# Minibinder variants against a Bacilli topoisomerase

The binder covers a patch at the C-terminal end of the target, a topoisomerase sequence from Bacilli that may be one domain of the enzyme. Valine, proline, isoleucine and leucine side chains give the patch a largely hydrophobic character, while threonine, asparagine and exposed backbone offer hydrogen bonds.

Target sequence: MITPEPDKVIIVEGLTDKKQIEKIITEPVTIICTNGTFGVARFDELLDTYDLDNKEVYILADEDNAGMKLRKQLTRELPHAEHIHVSSEFREVATTPESALATALVSKRINVNPIFLI

Starting binder, a helical protein of 66 residues: SLVRELATDFWAIIQRPTPQMRLVRERIGIMFPGLPPEEQVRAWVASLTPEQLERLKARLDELMAQ

Predicted starting complex, target first:
């Protein structure tokens, strides 16, 4: 069976972040975990594998030095990618309360289960 | 029924004039286009699993106590 690929892609740092987002969202989204540092070959593979130039790409990384470095690296390769920021008071996606994360996602028009917004 | 009671309470809560409740109303509207707002809320609550209904009830109890 062939299914359509989602039009939206969220790039996160780790599996914990991915699982949090999967719980909250209500539309199909491809979620890519960088799992740390990116090499040039890994970037090229991701771009080709996921056809990222033709997707609505969102970067959701921690608000620390490592996350900022990742955002800069990804922006260089995907200049049209949008950035989703969690509040600096939480610093990390993994420690962001569900309602704050859901609000950040819906502000970028990514559909979320309203139960996480209340 | 529990679903109807929760839908009534939820409808009342989301009428509060806060940015967060406006966001809730907007997102539910997207899920059930073409229905009047109160019917959208009833449809959404009716779509919830038992676990989600329990979560909603607990959260509504908190919000009504404020």
């Amino acid at each position: 069976m062939i299914t359509p690929e989602p039009d939206k892609v969220i790039i996160v740092e780790g599996l914990t972040d991915k699982k949090q987002i999967e719980k909250i969202i209500t539309e199909p989204v491809t979620i890519i975990c960088t799992n740390g540092t990116f090499g040039v070959a890994r970037f090229d593979e991701l771009l080709d594998t996921y056809d990222l130039d033709n997707k609505e790409v969102y970067i959701l990384a921690d608000e620390d030095n490592a996350g900022m470095k990742l955002r800069k690296q990804l922006t260089r390769e995907l200049p049209h990618a949008e950035h989703i920021h969690v509040s600096s008071e939480f610093r990390e996606v993994a420690t962001t309360p569900e309602s704050a994360l859901a609000t950040a996602l819906v502000s970028k028009r990514i559909n979320v289960n309203p139960i996480f917004l209340i | 029924s529990l679903v109807r009671e929760l839908a009534t309470d939820f409808w009342a809560i989301i009428q509060r004039p806060t940015p967060q409740m406006r966001l809730v109303r907007e997102r539910i509207g997207i899920m059930f286009p073409g229905l009047p707002p109160e019917e959208q809320v009833r449809a959404w609550v009716a779509s919830l699993t038992p676990e989600q209904l329990e979560r909603l009830k607990a959260r509504l109890d908190e919000l009504m106590a404020q």

All structures and binding outcomes here come from computation, and none has been measured. Each trial makes swaps in the template, meaning the best binder so far, and is compared with it.

## Trial 1: Phe10 to Trp, Leu56 to Lys

Tryptophan in place of Phe10, with lysine in place of Leu56, is expected to reduce affinity. In the template, Phe10 rests against target Ile118, and Leu56 grazes target Ile115 and Ile118. The variant has no reliable bound model, but a larger ring and a new charge may be poor neighbors for these isoleucines.

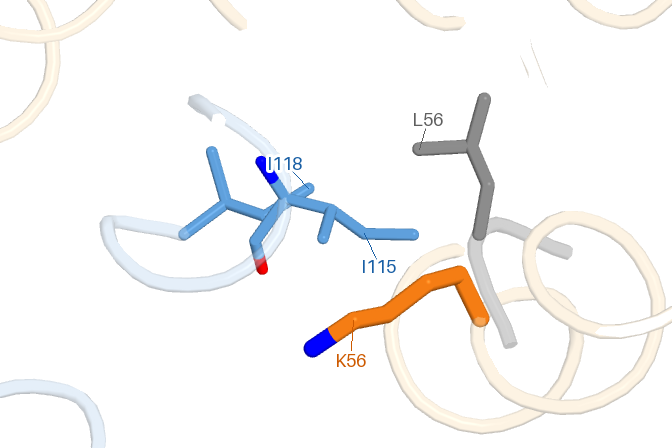
Lysine in place of Leu56, overlaid on the template's pose near target Ile115 and Ile118, with the old side chain gray, the new one orange and target residues blue. Only one of the repeated predictions is pictured each time, with dashes for its possible hydrogen bonds; a bond that most other predictions lack is treated as absent in the text.

## Trial 2: Gln20 to Thr, Leu56 to Glu

With threonine in place of Gln20 and glutamate in place of Leu56, predicted affinity falls sharply. Gln20, on helix 2, hydrogen bonds to target Thr103 and the backbone of target Leu117. The variant's placement is uncertain; threonine may be too short for those bonds, and glutamate would bring charge to a nonpolar surface.

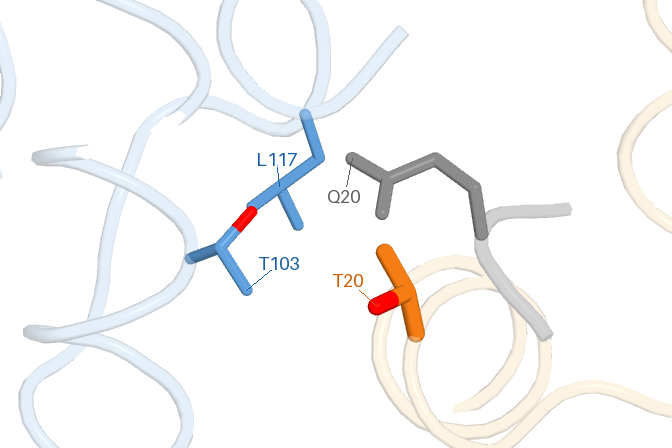
Threonine in place of Gln20, beside target Thr103 and Leu117.

## Trial 3: Gln20 to Asp, Arg55 to Tyr, Leu56 to Phe

Aspartate in place of Gln20, tyrosine in place of Arg55 and phenylalanine in place of Leu56 are strongly disfavored by the calculation. Arg55, on helix 4, forms a salt bridge with target Glu98 and lies against target Ile115 and Phe116. Tyrosine lacks its charge, and aspartate lacks glutamine's hydrogen bond donor. Either loss could matter, though no dependable pose emerges.

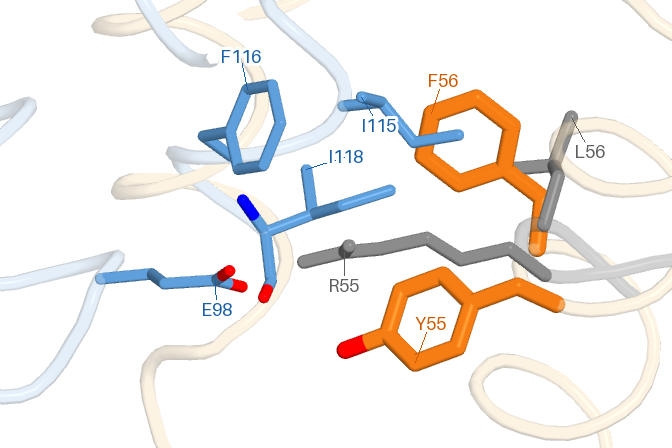
Tyrosine in place of Arg55 and phenylalanine in place of Leu56, overlaid on the template's pose with target Glu98, Ile115, Phe116 and Ile118.

## Trial 4: Leu23 to Asn, Ile30 to Glu

Asparagine in place of Leu23 and glutamate in place of Ile30 leave predicted affinity about the same, and the template stays. Leu23 sits against target Val106 and Leu117, which Asn23 only brushes. Glu30 just reaches target Asn111, whereas Ile30 has no steady partner. Hydrogen bonds from Gln20 to target Thr103 and from Arg27 to target Asn111 also disappear, so the contacts do not explain the even result.

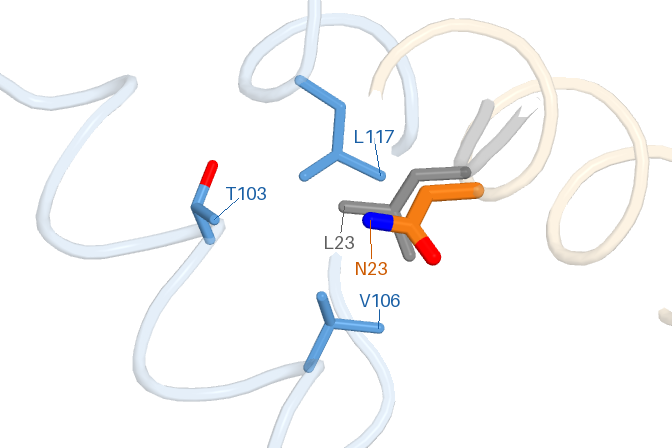
Asparagine in place of Leu23, near target Thr103, Val106 and Leu117.

## Trial 5: Gln20 to Tyr, Leu23 to Tyr

A binder with tyrosine in place of both Gln20 and Leu23 is predicted to bind worse. The original residues hydrogen bond to target Thr103 and cover target Val106, respectively, and both meet target Leu117. Rings a helical turn apart might crowd this site, but their contacts cannot be assigned with confidence.

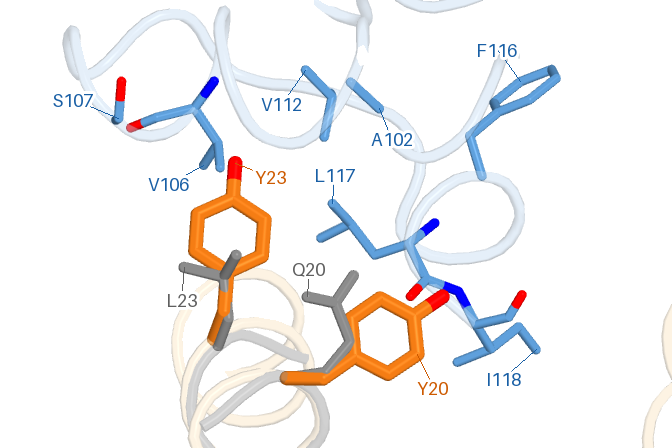
Tyrosine in place of Gln20 and Leu23, overlaid on the template's pose among target residues including Ala102, Val106 and Leu117.

## Trial 6: Phe10 to Asp, Trp44 to Ala

Aspartate in place of Phe10, with alanine in place of Trp44, is computed to be highly unfavorable. Trp44, on helix 3, covers target Pro114 and Ile115, while Phe10 meets target Ile118. No clear binding mode remains, plausibly because neither small replacement can supply that hydrophobic cover.

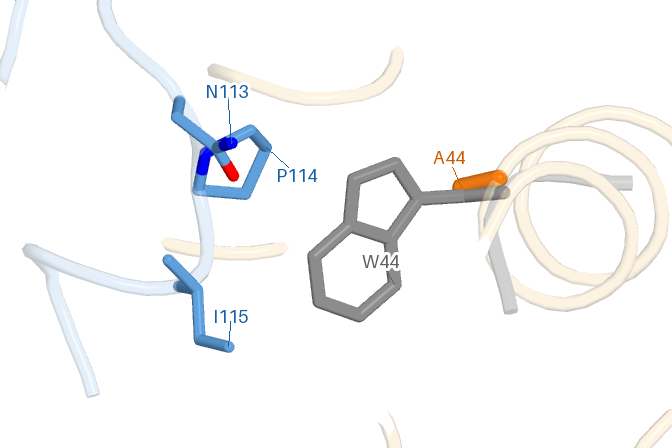
Alanine in place of Trp44, overlaid on the template's pose with target Asn113, Pro114 and Ile115.

## Trial 7: Met31 to Trp, Arg59 to Met

Tryptophan in place of Met31 and methionine in place of Arg59 lower predicted affinity. Met31 touches target Pro114, and Arg59 lies along target Ile118 and hydrogen bonds to its backbone. The new geometry is uncertain, but methionine cannot donate that bond, and a rigid indole may fit poorly by the proline.

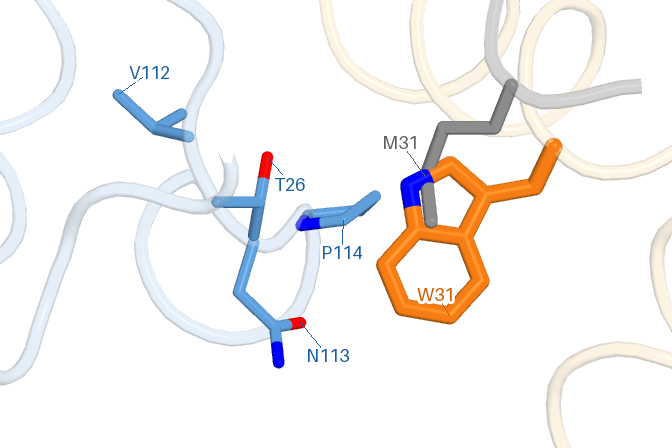
Tryptophan in place of Met31, near target Thr26, Val112, Asn113 and Pro114.

## Trial 8: Val24 to Glu, Arg55 to Ile

Glutamate in place of Val24 and isoleucine in place of Arg55 are expected to reduce affinity greatly. Val24 nestles against target Leu117 and Ile118, where burying a carboxylate is probably costly. Isoleucine also forfeits the salt bridge to target Glu98. Both explanations are inferences, since the variant cannot be reliably placed.

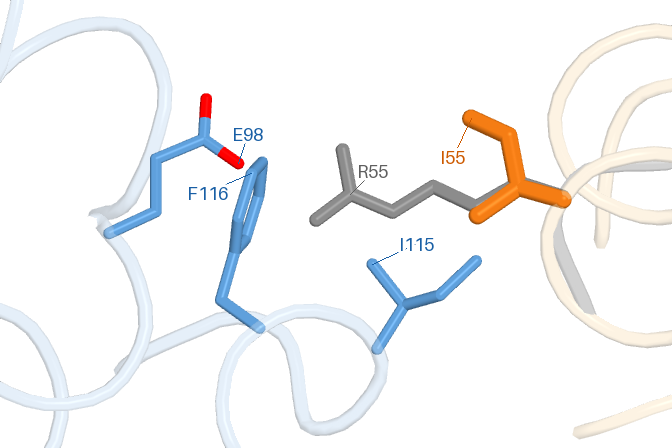
Isoleucine in place of Arg55, overlaid on the template's pose with target Glu98, Ile115 and Phe116.

## Trial 9: Arg27 to Ile, Ile28 to Trp

Isoleucine in place of Arg27 and tryptophan in place of Ile28 are computed to be roughly neutral and are not kept. Ile27 retains arginine's contact with target Val106 and Leu117 but loses its hydrogen bond to target Asn111. Trp28 meets target Pro114 as Ile28 does, while Val24 parts from target Ile118. The surviving nonpolar contact may be enough to offset the losses.

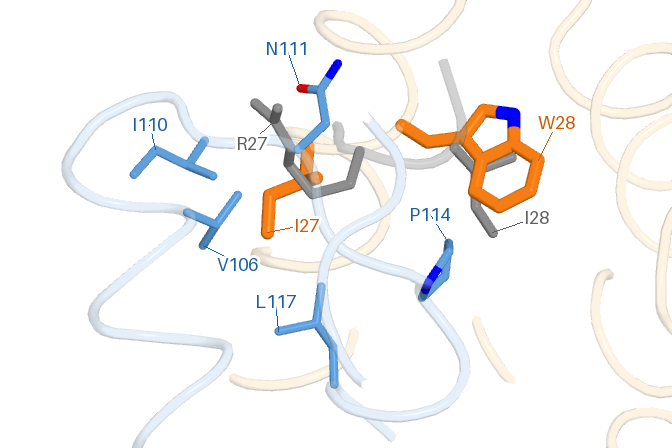
Isoleucine in place of Arg27 and tryptophan in place of Ile28, near target Val106, Asn111, Pro114 and Leu117.

## Trial 10: Val24 to Tyr, Arg59 to Asp

With tyrosine in place of Val24 and aspartate in place of Arg59, the design is predicted to bind far worse. It has no trustworthy pose. Tyrosine may overfill valine's space beside target Leu117 and Ile118, and aspartate cannot reproduce arginine's hydrogen bond to the backbone of target Ile118.

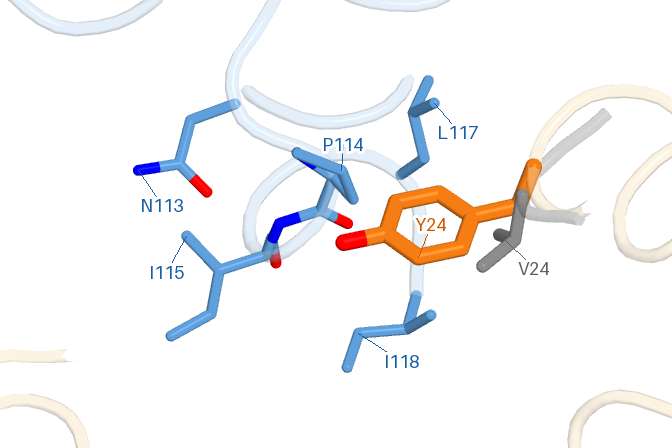
Tyrosine in place of Val24, overlaid on the template's pose near target Pro114, Leu117 and Ile118.

## Trial 11: Ala12 to Lys, Leu23 to Tyr

Lysine in place of Ala12 and tyrosine in place of Leu23 make little difference to predicted affinity, so the template stands. Neither residue at position 12 steadily touches the target. Tyr23 keeps leucine's contacts and adds hydrogen bonds to target Asn111 and the backbone of target Val112. Nearby packing shifts, however, and Gln20 loses its bond to target Leu117, perhaps cancelling the gain. Tolerance of Tyr23 here suggests that the Gln20 swap, or the pairing, is the problem in trial 5.

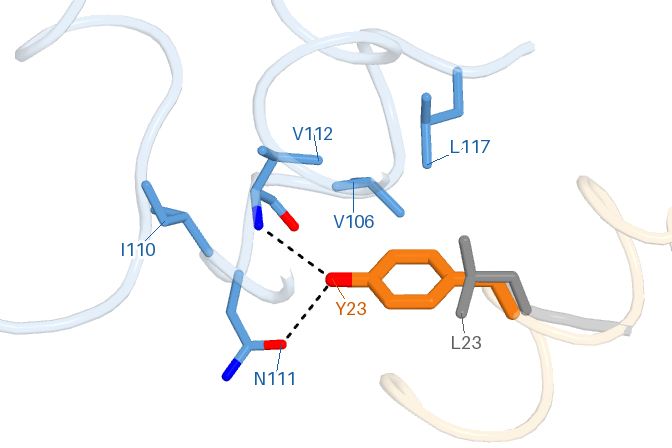
Tyrosine in place of Leu23, with the template overlaid on the new pose near target Val106, Asn111, Val112 and Leu117.

## Trial 12: Leu23 to Ile, Val24 to Asp

Isoleucine in place of Leu23, with aspartate in place of Val24, is heavily disfavored by the calculation. The original pair covers target Val106, Leu117 and Ile118, and the new contacts are unresolved. Since position 23 accepts quite different residues, the charge at position 24 is the likelier cause.

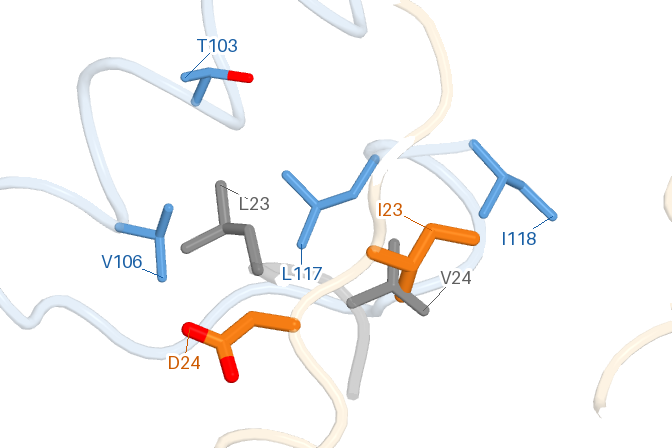
Aspartate in place of Val24 and isoleucine in place of Leu23, overlaid on the template's pose with target Thr103, Val106, Leu117 and Ile118.

## Trial 13: Phe10 to Tyr, Val24 to Ile

Tyrosine in place of Phe10 and isoleucine in place of Val24 are computed to be unfavorable. Both original residues touch target Ile118, and the swaps add only a hydroxyl and a methylene group. Space there may be tight, although no reliable model of the variant confirms it.

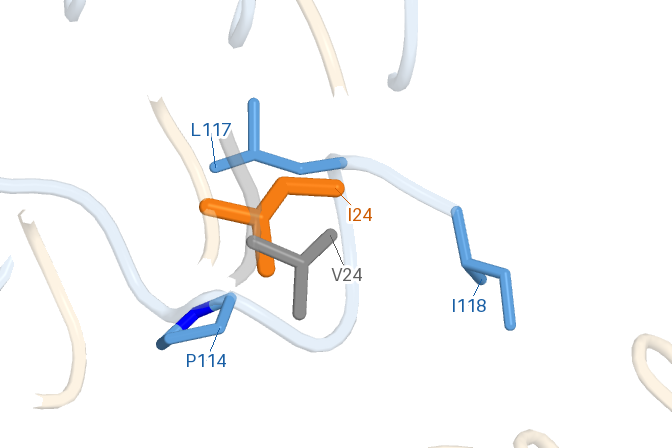
Isoleucine in place of Val24, near target Pro114, Leu117 and Ile118.

## Trial 14: Ile28 to Leu, Arg55 to Lys

With leucine in place of Ile28 and lysine in place of Arg55, predicted affinity falls. Leu28 still meets target Pro114. Lys55 keeps the salt bridge to target Glu98 and contact with target Ile115 but no longer reaches target Phe116, and Val24 separates from target Ile118. With charge preserved, thinner packing may account for the decline.

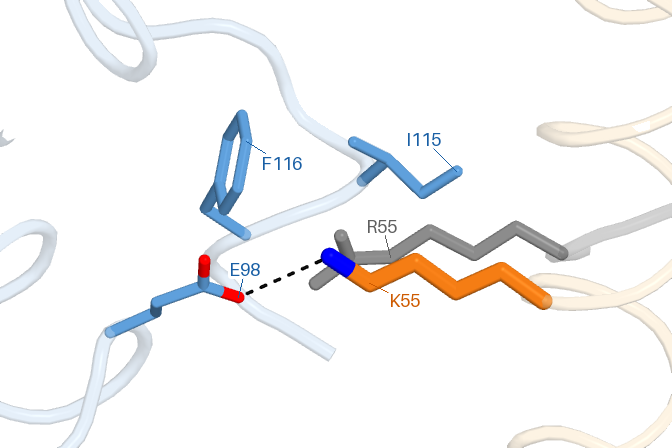
Lysine in place of Arg55, beside target Glu98, Ile115 and Phe116.

## Trial 15: Gln40 to Ala, Trp44 to Phe

Alanine in place of Gln40 and phenylalanine in place of Trp44 are expected to enhance affinity, and both enter the template. Phe44 keeps tryptophan's contact with target Pro114 and Ile115 and adds target Asn113. Leu48 and Leu63 now reach target Ile115 and Ile118, respectively, while Leu23 leaves target Val106 and Val24 leaves target Ile118. The smaller ring may let the binder settle differently. Position 40 makes no steady contact either way, but alanine could help by stabilizing helix 3.

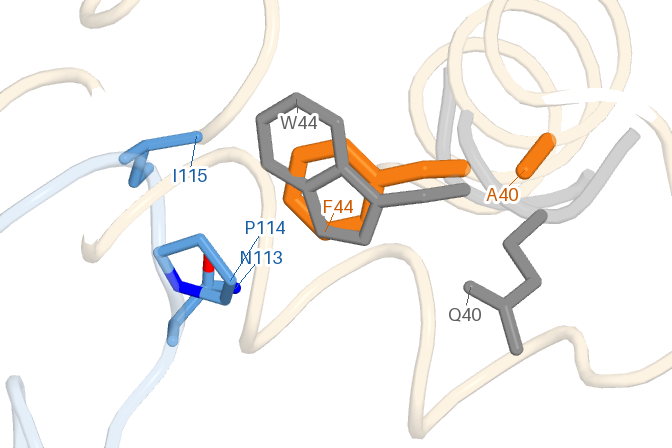
Phenylalanine in place of Trp44 and alanine in place of Gln40, with target Asn113, Pro114 and Ile115.

## Trial 16: Arg27 to Glu, Leu48 to Phe, Leu56 to Phe

Glutamate in place of Arg27, with phenylalanine in place of both Leu48 and Leu56, is favored by the calculation, and all are carried forward. In the outgoing template, Arg27 only hydrogen bonds to target Asn111. Glu27 lies against target Val106, Asn111, Pro114 and Leu117 and bonds to the backbone of target Val112. Phe48, in a loop, stays on target Ile115, while position 56 shifts from that residue to target Ile118. A closer fit may outweigh losses such as Arg55's contact with target Phe116, though no single swap can be credited.

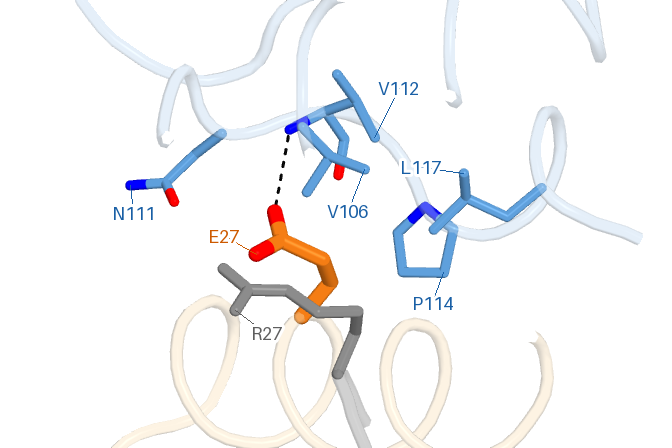
Glutamate in place of Arg27, among target Val106, Asn111, Val112, Pro114 and Leu117.

## Trial 17: Glu27 to Gln, Ile28 to Leu

With glutamine in place of Glu27 and leucine in place of Ile28, predicted affinity rises, and this variant becomes the template. Gln27 keeps the bond to target Val112, adds one to target Asn111 and gives up contact with target Leu117. Leu28 remains on target Pro114, and Met21 gains contact with target Ile118. A neutral amide can both donate and accept hydrogen bonds and may be easier to bury than a carboxylate. Leu28 also appears in the disfavored trial 14, so its contribution is unclear.

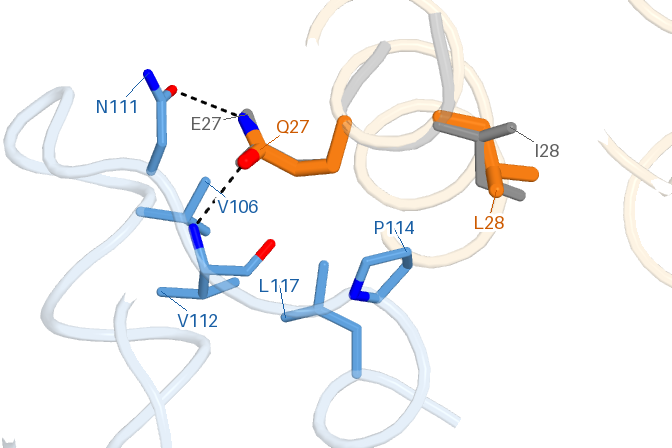
Glutamine in place of Glu27 and leucine in place of Ile28, with target Val106, Asn111, Val112, Pro114 and Leu117.

## Trial 18: Phe48 to Tyr, Arg59 to Leu

A variant with tyrosine in place of Phe48 and leucine in place of Arg59 is predicted to bind worse and is set aside. Phe48 presses on target Ile115, whereas Tyr48 only skims it and target Asn113. Leu59 still touches target Ile118 but lacks arginine's backbone hydrogen bond. Although Leu63 gains contact with target Ile118, Met31, Phe44 and Phe56 all lose some packing, suggesting a looser interface.

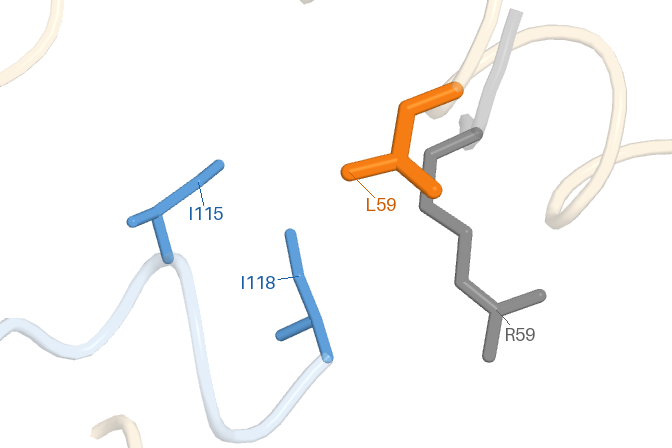
Leucine in place of Arg59, near target Ile115 and Ile118.

## The resulting design

The best design is that of trial 17, which is predicted to bind far better than the start and has a confidently modelled interface. It differs from the start by Gln27, Leu28, Ala40, Phe44, Phe48 and Phe56.

Final sequence: SLVRELATDFWAIIQRPTPQMRLVREQLGIMFPGLPPEEAVRAFVASFTPEQLERFKARLDELMAQ

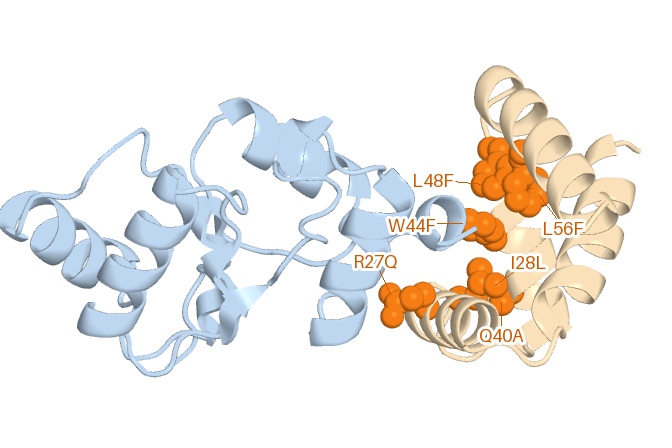
The final complex, with the target pale blue, the binder pale orange and side chains that differ from the start as orange spheres.

## What this target wants from a binder

The predictions favor hydrophobic cover over the target's C-terminal residues. Binder Leu28, Met31 and Phe44 surround target Pro114, and Phe44, Phe48 and Phe56 cover target Ile115. Binder Val24 meets target Leu117, while Phe10, Met21 and Phe56 gather around target Ile118.

They also favor polar side chains that reach the target's backbone: Gln20 to target Leu117, Gln27 to target Val112 and Arg59 to target Ile118. The glutamines also bond to target Thr103 and Asn111, respectively. Binder positions 12, 23, 28 and 30 appear more forgiving.

Because the swaps come in groups, what to avoid is inferred. The calculations disfavor variants that put an acidic or larger residue at position 24, place a charge at position 56, or remove the rings at positions 10 and 44 together. Every variant replacing Phe10, Gln20, Arg55 or Arg59 is also predicted to bind worse, so the predictions favor keeping them, although Arg55 is not among the final design's steady contacts.